A helical minibinder for a bacterial AraC family regulator

The target was a bacterial transcriptional regulator of the AraC family, a group of DNA-binding proteins.

Target sequence: MAKTDEVVSAKMIPVVQGIVDWIEAHIFDTLSVSAIAKKSGYSHWYFQRQFAMVTGCTLASYVSRRKMTIATIYLTQTQASIQSISQCLGYEGQAAFCRTFHRHFGMSPTRYRRDTPGKESNLQYPLRVGIEIEQERRSAAAAADRDQRMVFGVMTRRAPT

Starting binder, 66 residues: QSLSERLQFIFNALMKAKQTYKKAKKSSNGESSPEEIEEAKERIKKLQRDLQILAEALEEQQEENQ

Here is the predicted structure of the unmutated complex.
């Protein structure tokens, strides 16, 4: 029997959702990927792999995208300095924040504030990892009785890209 | 807007609280009492929670408008 873990474990979906919820409750704290993975109760490697398979992005990338999305709120909804925003989001310095922001949005935070007055694409909202995977499997294979239980979640309720 | 004005106020207060804590912790090596340092830390934590709540509300508002 194949022992590869290439298939998303259905029981990991609620675990991943729980970790996403915990990240959102603590997004302004200093967060390390290893500390977050530890919250899952699984090994660091296994959880990060399952997170990526369930969500389509790495744990580190999700956290970074979330902080960058929150940064756009500060940029467009306040007059806070770039330095203050970087400090609030736990970046070591303004330069690191600005590099990450530019990598994510293709422009500096200062230009973003000037040119993007509150409407935006490329945002990462909190993920809602659905249970629709299990329902889709049941409706498609209600009478079928096979060894494999491949279930794949396609998307959250929102799919901004 | 009311939420964004409140966010700006909390953001400013948090930055000032962090400055106060940094000065109290480092200044005069013991001029600040342990109670003063702990109070500053609690102030920062409260403001961080308030900031999170307001930012989350604005994010939800933005998400609904997408």
């Amino acid at each position: 029997m194949a022992k590869t873990d290439e298939v998303v474990s259905a029981k990991m979906i609620p675990v991943v959702q729980g970790i996403v919820d915990w990240i959102e409750a603590h997004i302004f704290d200093t967060l390390s990927v290893s500390a977050i993975a530890k919250k899952s109760g699984y090994s660091h490697w296994y959880f990060q792999r399952q997170f990526a398979m369930v969500t389509g992005c790495t744990l580190a990338s999700y956290v970074s995208r979330r902080k960058m999305t929150i940064a756009t709120i500060y940029l467009t909804q306040t007059q806070a300095s770039i330095q203050s925003i970087s400090q609030c989001l736990g970046y070591e310095g303004q330069a690191a924040f600005c590099r990450t922001f530019h990598r994510h949005f293709g422009m500096s935070p200062t230009r973003y504030r000037r040119d993007t007055p509150g409407k935006e694409s490329n945002l990462q909202y909190p993920l809602r990892v659905g249970i629709e995977i299990e329902q889709e499997r049941r409706s498609a294979a209600a009478a079928a009785d096979r060894d494999q239980r491949m279930v794949f979640g396609v998307m959250t309720r929102r799919a901004p890209t | 807007q009311s939420l964004s004005e409140r966010l700006q106020f909390i953001f400013n207060a948090l930055m000032k609280a962090k400055q106060t804590y940094k000065k109290a912790k480092k200044s005069s090596n013991g001029e600040s009492s342990p109670e003063e340092i702990e109070e500053a830390k609690e102030r920062i934590k409260k403001l961080q929670r308030d900031l999170q709540i307001l930012a989350e509300a604005l994010e939800e508002q933005q998400e609904e408008n997408q």

The site lay mostly on helices. It included the target's nonpolar Phe28, Ile70, Ile73 and Tyr74, a stretch from Gln77 to Cys88, the charged Arg66 and a loop bearing Tyr125. The binder met it with two helices, the first facing Tyr74 through Cys88 and the second running from Phe28 to Tyr125.

Every structure and binding effect described here is a presumably reasonable computational estimate, and none was measured. All substitutions were in the binder, and each variant was compared with the current lead, initially the starting design.

1. Changing lysine 18 to glutamate and glutamate 63 to lysine was predicted to be helpful, and this variant became the current lead. Position 18, in the first helix, still only grazed target Gln87, while position 63, in the second, stayed against target Tyr125. Binder Ser4 gained a hydrogen bond to target Gln77. Neither charge reversal could be credited separately.

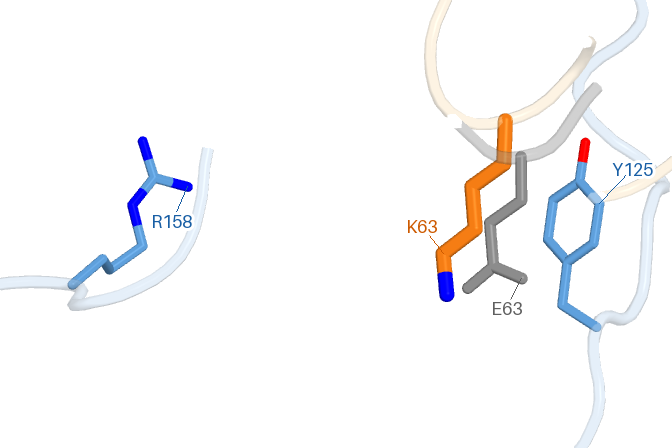
Glutamate 63 to lysine near target Tyr125 and Arg158, with the old side chain gray, the new one orange and target residues blue. The close-ups each come from a single predicted structure, whose polar contacts are dashed; the text counts only contacts that most of the models share.

2. Glutamine 66 to asparagine, at the binder's tail, was predicted to be harmless, and the current lead was kept. The shorter amide replaced glancing contacts with a hydrogen bond to the backbone of target Glu120. Such a bond may be worth little at an exposed chain end, where water competes for it.

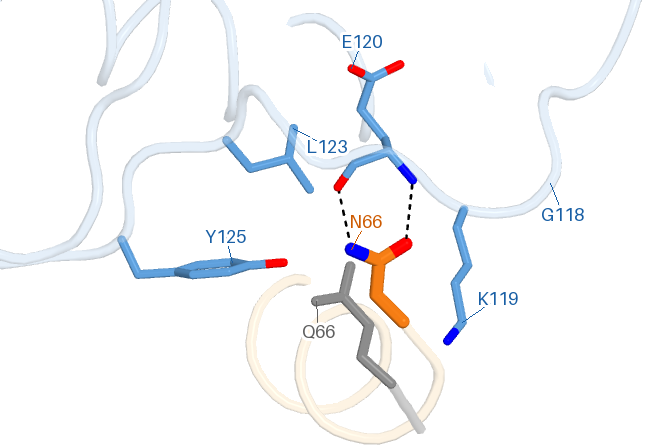
Glutamine 66 to asparagine beside target Glu120, Leu123 and Tyr125.

3. With lysine 63 changed to tryptophan, predicted binding was weaker, and lysine was retained. The indole lay against target Tyr125 as the lysine had, so its extra surface found no new partner. Neighboring binder Gln62 lost its hydrogen bond to that tyrosine, perhaps because the ring disturbed the local fit.

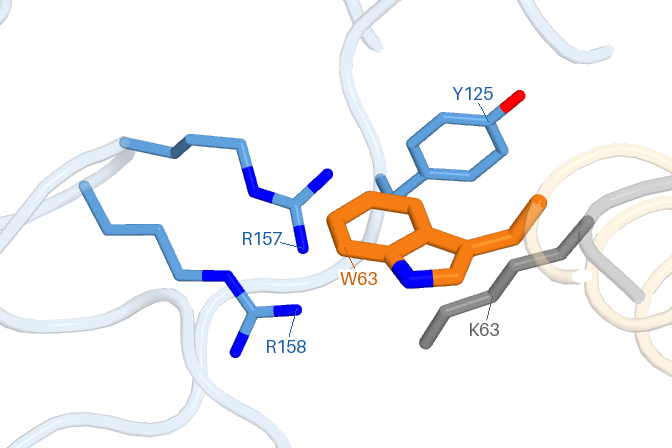
Lysine 63 to tryptophan with target Tyr125, Arg157 and Arg158.

4. Glutamine 52 to leucine, together with lysine 63 back to glutamate, was computed to be unfavorable and was not adopted. Leu52, in the second helix, kept contact with target Phe28 but could not replace the amide's hydrogen bond to the backbone of target Glu24. The bond from binder Gln62 to target Tyr125 also disappeared. Either substitution could have been responsible.

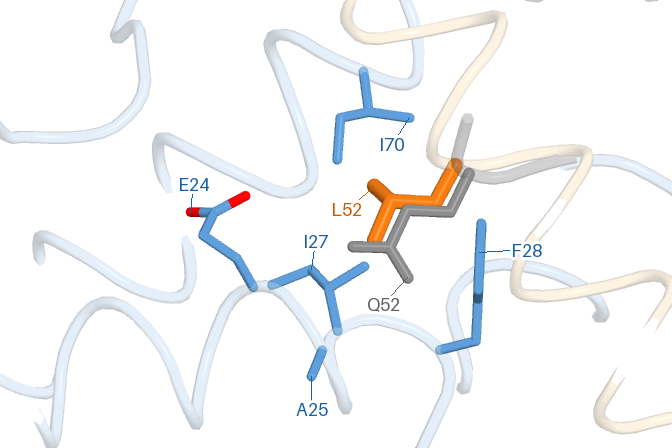
Glutamine 52 to leucine among target Glu24, Ala25 and Phe28.

5. Serine 4 to alanine, leucine 7 to glutamate and leucine 51 to asparagine were together predicted to impair binding severely, and were discarded. The variant could not be placed reliably on the target. In the current lead, Ser4 had bonded to target Gln77, Leu7 had covered target Tyr74 and Thr78, and Leu51 had met target Phe28 and Tyr74. Putting polar groups where both leucines had sheltered aromatic surface was a plausible cause.

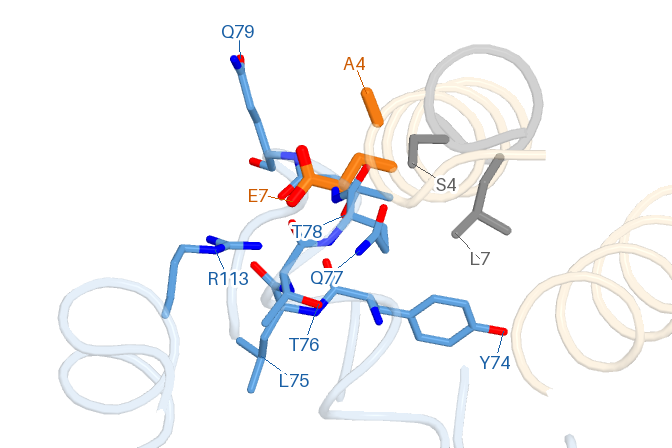
Leucine 7 to glutamate and serine 4 to alanine near target Tyr74, Gln77 and Thr78, overlaid on the earlier design's pose.

6. Leucine 58 to isoleucine was predicted to improve binding and gave a new current lead. Both isomers rested against target Ile73 and Gln77 from the second helix. The contacts did not explain the gain, although branching nearer the backbone may have fitted better. Binder Gln62 again lost its bond to target Tyr125, suggesting that this bond was dispensable.

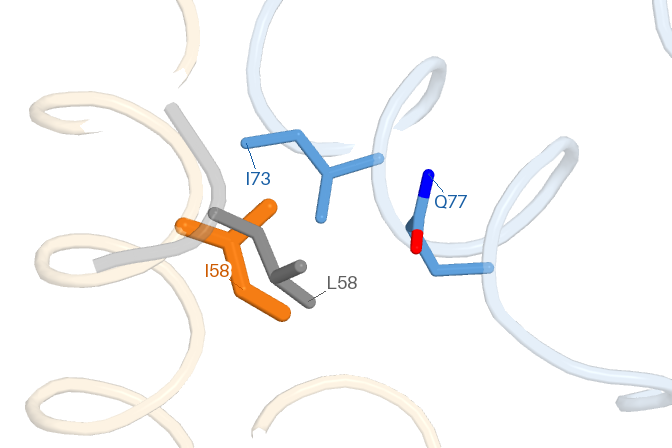
Leucine 58 to isoleucine against target Ile73 and Gln77.

7. Pairing leucine 7 to isoleucine with glutamate 59 to valine was predicted to be harmful, so neither was kept. Ile7 held target Thr78 but lost Tyr74. Val59 added contact with target Thr69 while giving up the salt bridge to target Arg66, which binder Glu56 took over. The lost aromatic contact, a poorer replacement bridge, or both may have mattered.

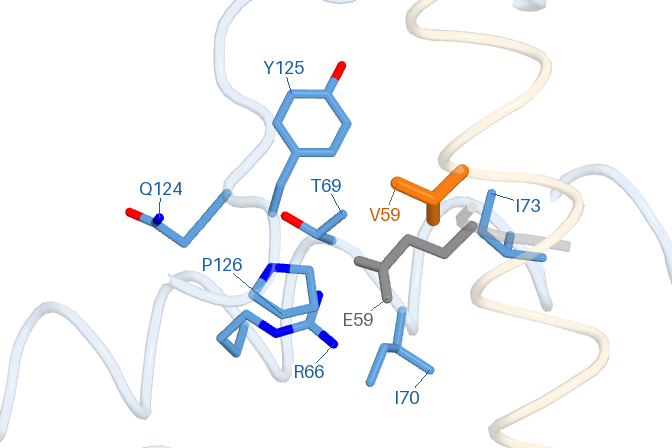
Glutamate 59 to valine with target Arg66, Thr69, Ile73 and Tyr125.

8. For glutamine 52 to asparagine, isoleucine 58 to phenylalanine and glutamate 59 to valine, predicted binding was much weaker, and the current lead stood. Asn52 gained hydrogen bonds to target Tyr74, but binder Leu7 lost contact with that ring. Binder Glu56 again replaced residue 59 at target Arg66. Phe58 met the same target residues as isoleucine, and its bulk may have shifted the helices, though its effect was not isolated.

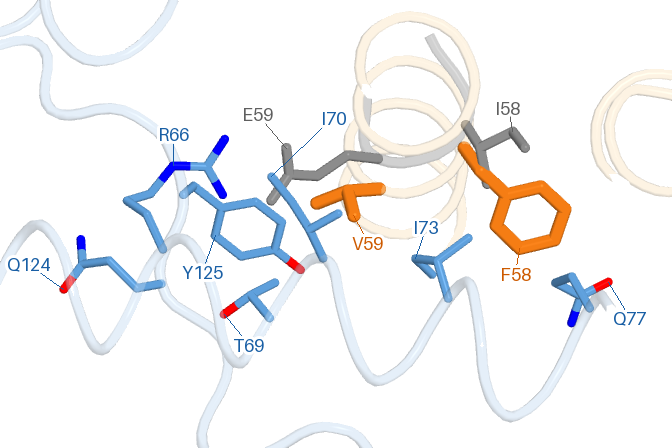
Glutamate 59 to valine and isoleucine 58 to phenylalanine near target Arg66, Ile73 and Gln77.

9. Alanine 55 to isoleucine with glutamine 66 to asparagine was computed to be favorable, and both entered the current lead. Ala55 had only brushed target Ile73, whereas isoleucine reached from the second helix to target Phe28, Ile70 and Tyr74. Binder Gln62 regained its bond to target Tyr125. Asn66 made little contact and had been neutral alone in variant 2, so filling the hydrophobic hollow was the likelier source of the gain.

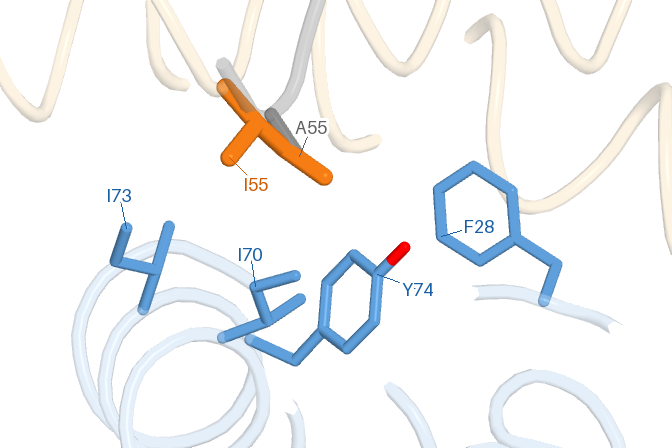
Alanine 55 to isoleucine among target Phe28, Ile70, Ile73 and Tyr74.

10. Glutamine 8 to tyrosine and isoleucine 55 to valine left predicted binding about the same and were not carried forward. In the first helix, Tyr8 traded a hydrogen bond to the backbone of target Gln79 for added contact with target Ala80. The smaller Val55 retained target Ile70 and Tyr74 but fell short of Phe28. Both changes may have been tolerated, or their effects may have canceled.

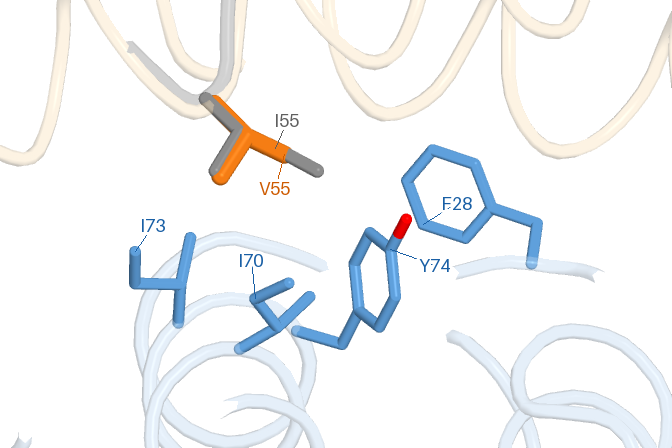
Isoleucine 55 to valine with target Phe28, Ile70 and Tyr74.

11. Serine 4 to lysine was predicted to be harmless, and the current lead was unchanged. Lysine stayed against target Gln77 without the serine's hydrogen bond, which therefore seemed to contribute little.

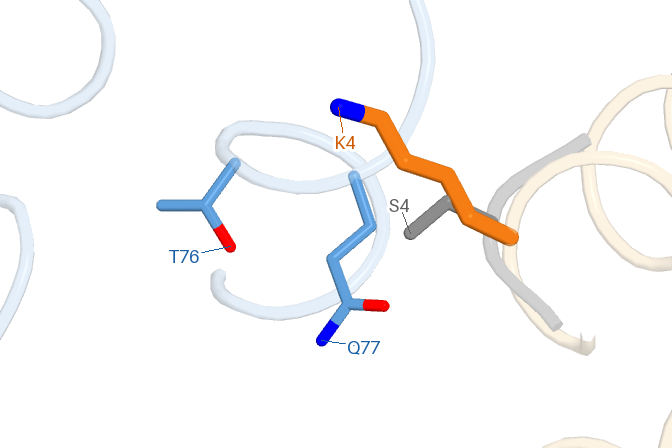
Serine 4 to lysine beside target Thr76 and Gln77.

12. Methionine 15 to isoleucine plus isoleucine 55 to leucine was computed to be strongly unfavorable and was dropped. Ile15, in the first helix, kept target Ser84 but no longer reached Cys88. Leu55 kept all the isoleucine's partners and added target Ile73. The contacts hardly accounted for so large a decline, but altered branching at either position may have spoiled the fit.

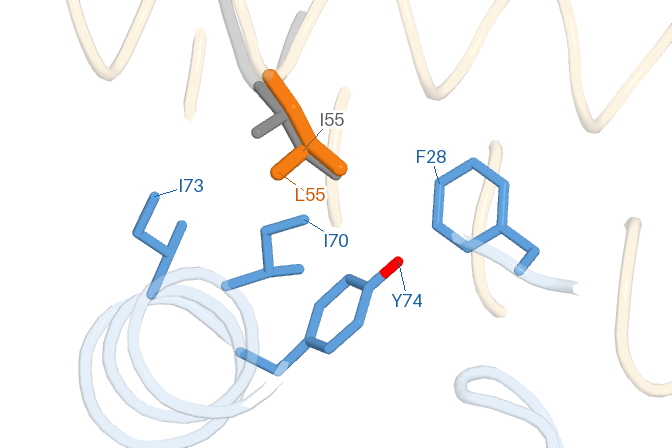
Isoleucine 55 to leucine among target Phe28, Ile70, Ile73 and Tyr74.

13. With leucine 14 to asparagine, glutamine 52 to leucine and glutamine 62 to isoleucine, predicted binding was stronger, and all three joined the current lead. Leu52 exchanged the bond to target Glu24 for nonpolar contact with target Ala25 and Phe28, a possible source of the gain. Asn14, like the leucine, only skimmed target Cys88, and Ile62 gave up the bond to target Tyr125 for light contacts. Binder Met15 and Leu51 lost target Cys88 and Tyr74, respectively. Leu52 had also appeared in the weaker variant 4, so its companions or the intervening changes evidently mattered.

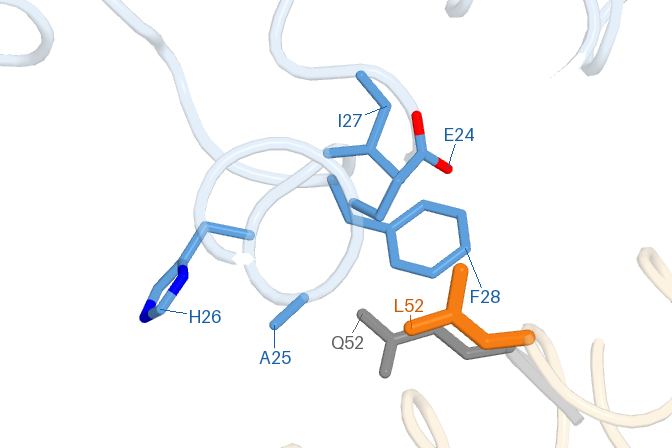
Glutamine 52 to leucine with target Glu24, Ala25 and Phe28.

14. Asparagine 14 to isoleucine, leucine 52 to isoleucine and isoleucine 58 to tyrosine were predicted to be very harmful in combination, and none was kept. Ile14 made no lasting contact, and Ile52 kept the leucine's partners. Tyr58 added a hydrogen bond to target Gln77, but binder Leu7 slipped from target Tyr74 and Thr78 toward Gln77, and binder Ile55 also lost Tyr74. As in variant 8, a ring at 58 accompanied poorer coverage of this tyrosine, suggesting crowding.

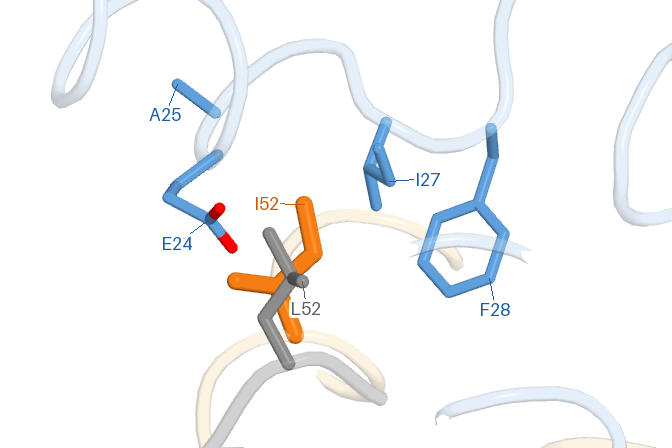
Leucine 52 to isoleucine near target Ala25 and Phe28.

15. Serine 4 to lysine with glutamine 19 to leucine was computed to be neutral, leaving the current lead in place. Position 4 lay against target Gln77 with either side chain, and position 19, further along the first helix, engaged the target with neither.

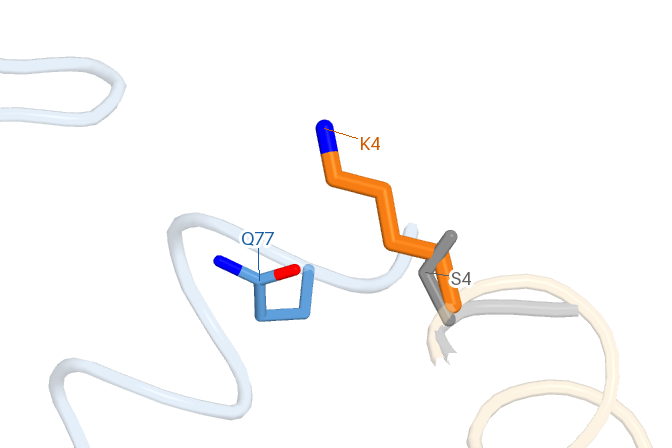
Serine 4 to lysine beside target Gln77, with the old binder overlaid on the new pose.

16. Phenylalanine 11 to glutamine, isoleucine 58 to leucine and glutamate 59 to serine were predicted to impair binding and were set aside. From the first helix, Phe11 had spanned target Tyr74, Ala80, Ser84, Ile85 and Cys88, whereas glutamine met only Tyr74, with a hydrogen bond. Ser59 lost the bridge to target Arg66 and contact with target Ile73. Leu58 kept the same partners but undid the substitution of variant 6. All three could have contributed.

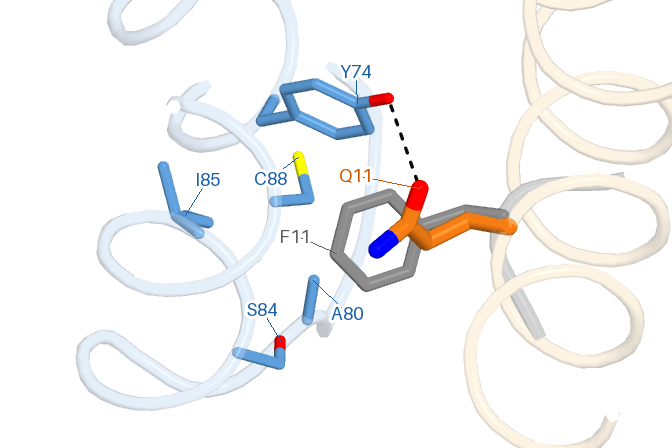
Phenylalanine 11 to glutamine among target Tyr74, Ala80, Ser84, Ile85 and Cys88.

17. Lysine 45 to arginine and leucine 51 to methionine were predicted to be harmless, and the current lead remained. Position 45 had no steady partner on the target, while Met51 preserved a nonpolar contact with target Phe28, as suited a side chain of similar size.

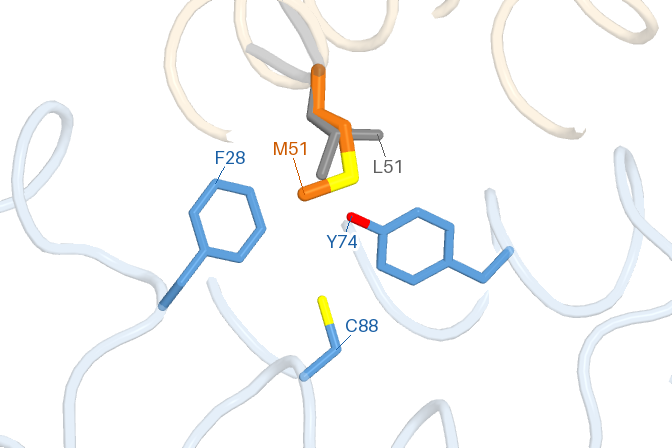
Leucine 51 to methionine with target Phe28, Tyr74 and Cys88.

18. After serine 28 to glycine and lysine 45 to arginine, predicted binding was essentially unchanged, and neither was adopted. Binder position 28 lay in the loop between the helices and, like 45, made no consistent contact with the target.

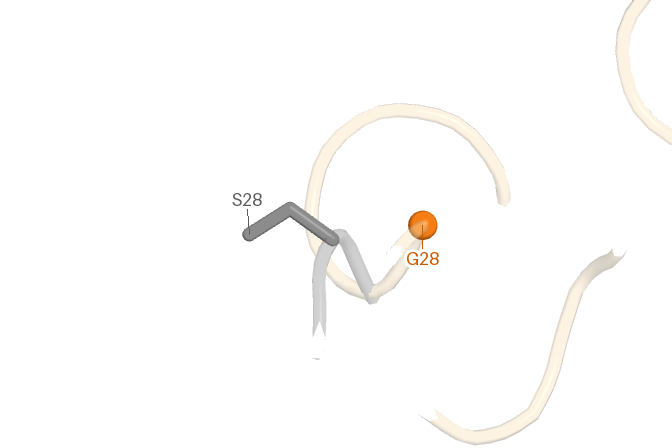
Serine 28 to glycine, with no target residue close enough to be drawn.

19. Phenylalanine 11 to arginine was predicted to impair binding greatly and was rejected. No dependable bound arrangement emerged. This single substitution removed the ring seated between target Tyr74 and Cys88 and offered a charge to a largely nonpolar pocket, where shedding its water would probably be costly.

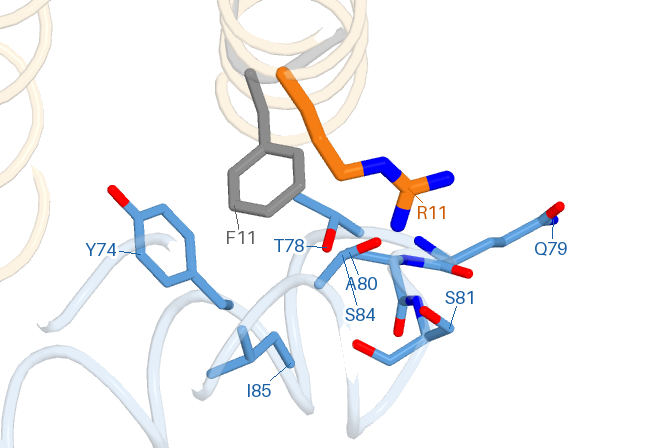
Phenylalanine 11 to arginine near target Tyr74, Ala80, Ser84 and Ile85, overlaid on the earlier design's pose.

The best design was variant 13, which accumulated the substitutions of variants 1, 6 and 9 along with its own. Its interface was modelled with confidence, and its predicted binding was far stronger than that of the starting design.

Final binder: QSLSERLQFIFNANMKAEQTYKKAKKSSNGESSPEEIEEAKERIKKLQRDLLILIEAIEEQIKENN

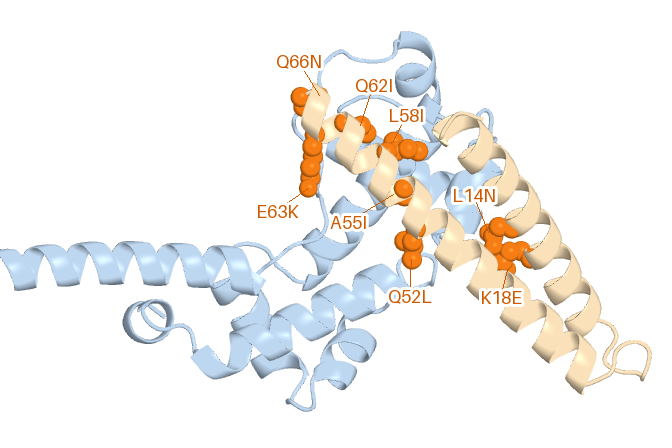
The whole final complex, with the target pale blue, the binder pale orange and side chains that differ from the start as orange spheres.

The predictions favored close nonpolar coverage of target Tyr74 and its surroundings. On the binder's first helix, this meant phenylalanine at 11 in the pocket and leucine at 7 across target Tyr74 and Thr78, with Gln8 and Met15 alongside. On the second, it meant isoleucine at 55 in the hollow by target Phe28 and Ile70, isoleucine at 58 against target Ile73, and leucines at 51 and 52 against target Phe28, with methionine tolerated at 51. Toward the edge, the favored designs kept Glu59 paired with target Arg66 and Lys63 beside target Tyr125. Binder positions 4, 19, 28, 45 and 66 accepted the alternatives tried in otherwise comparable designs.

The predictions argued most directly against arginine at 11 and tryptophan at 63. Evidence from combined substitutions also counseled against polar residues at 7, 11 and 51, aromatic rings at 58, removal of the acid at 59, and pairing Ile15 with Leu55. Added hydrogen bonds did not by themselves improve predicted binding, and the fit of the hydrophobic side chains appeared to matter more.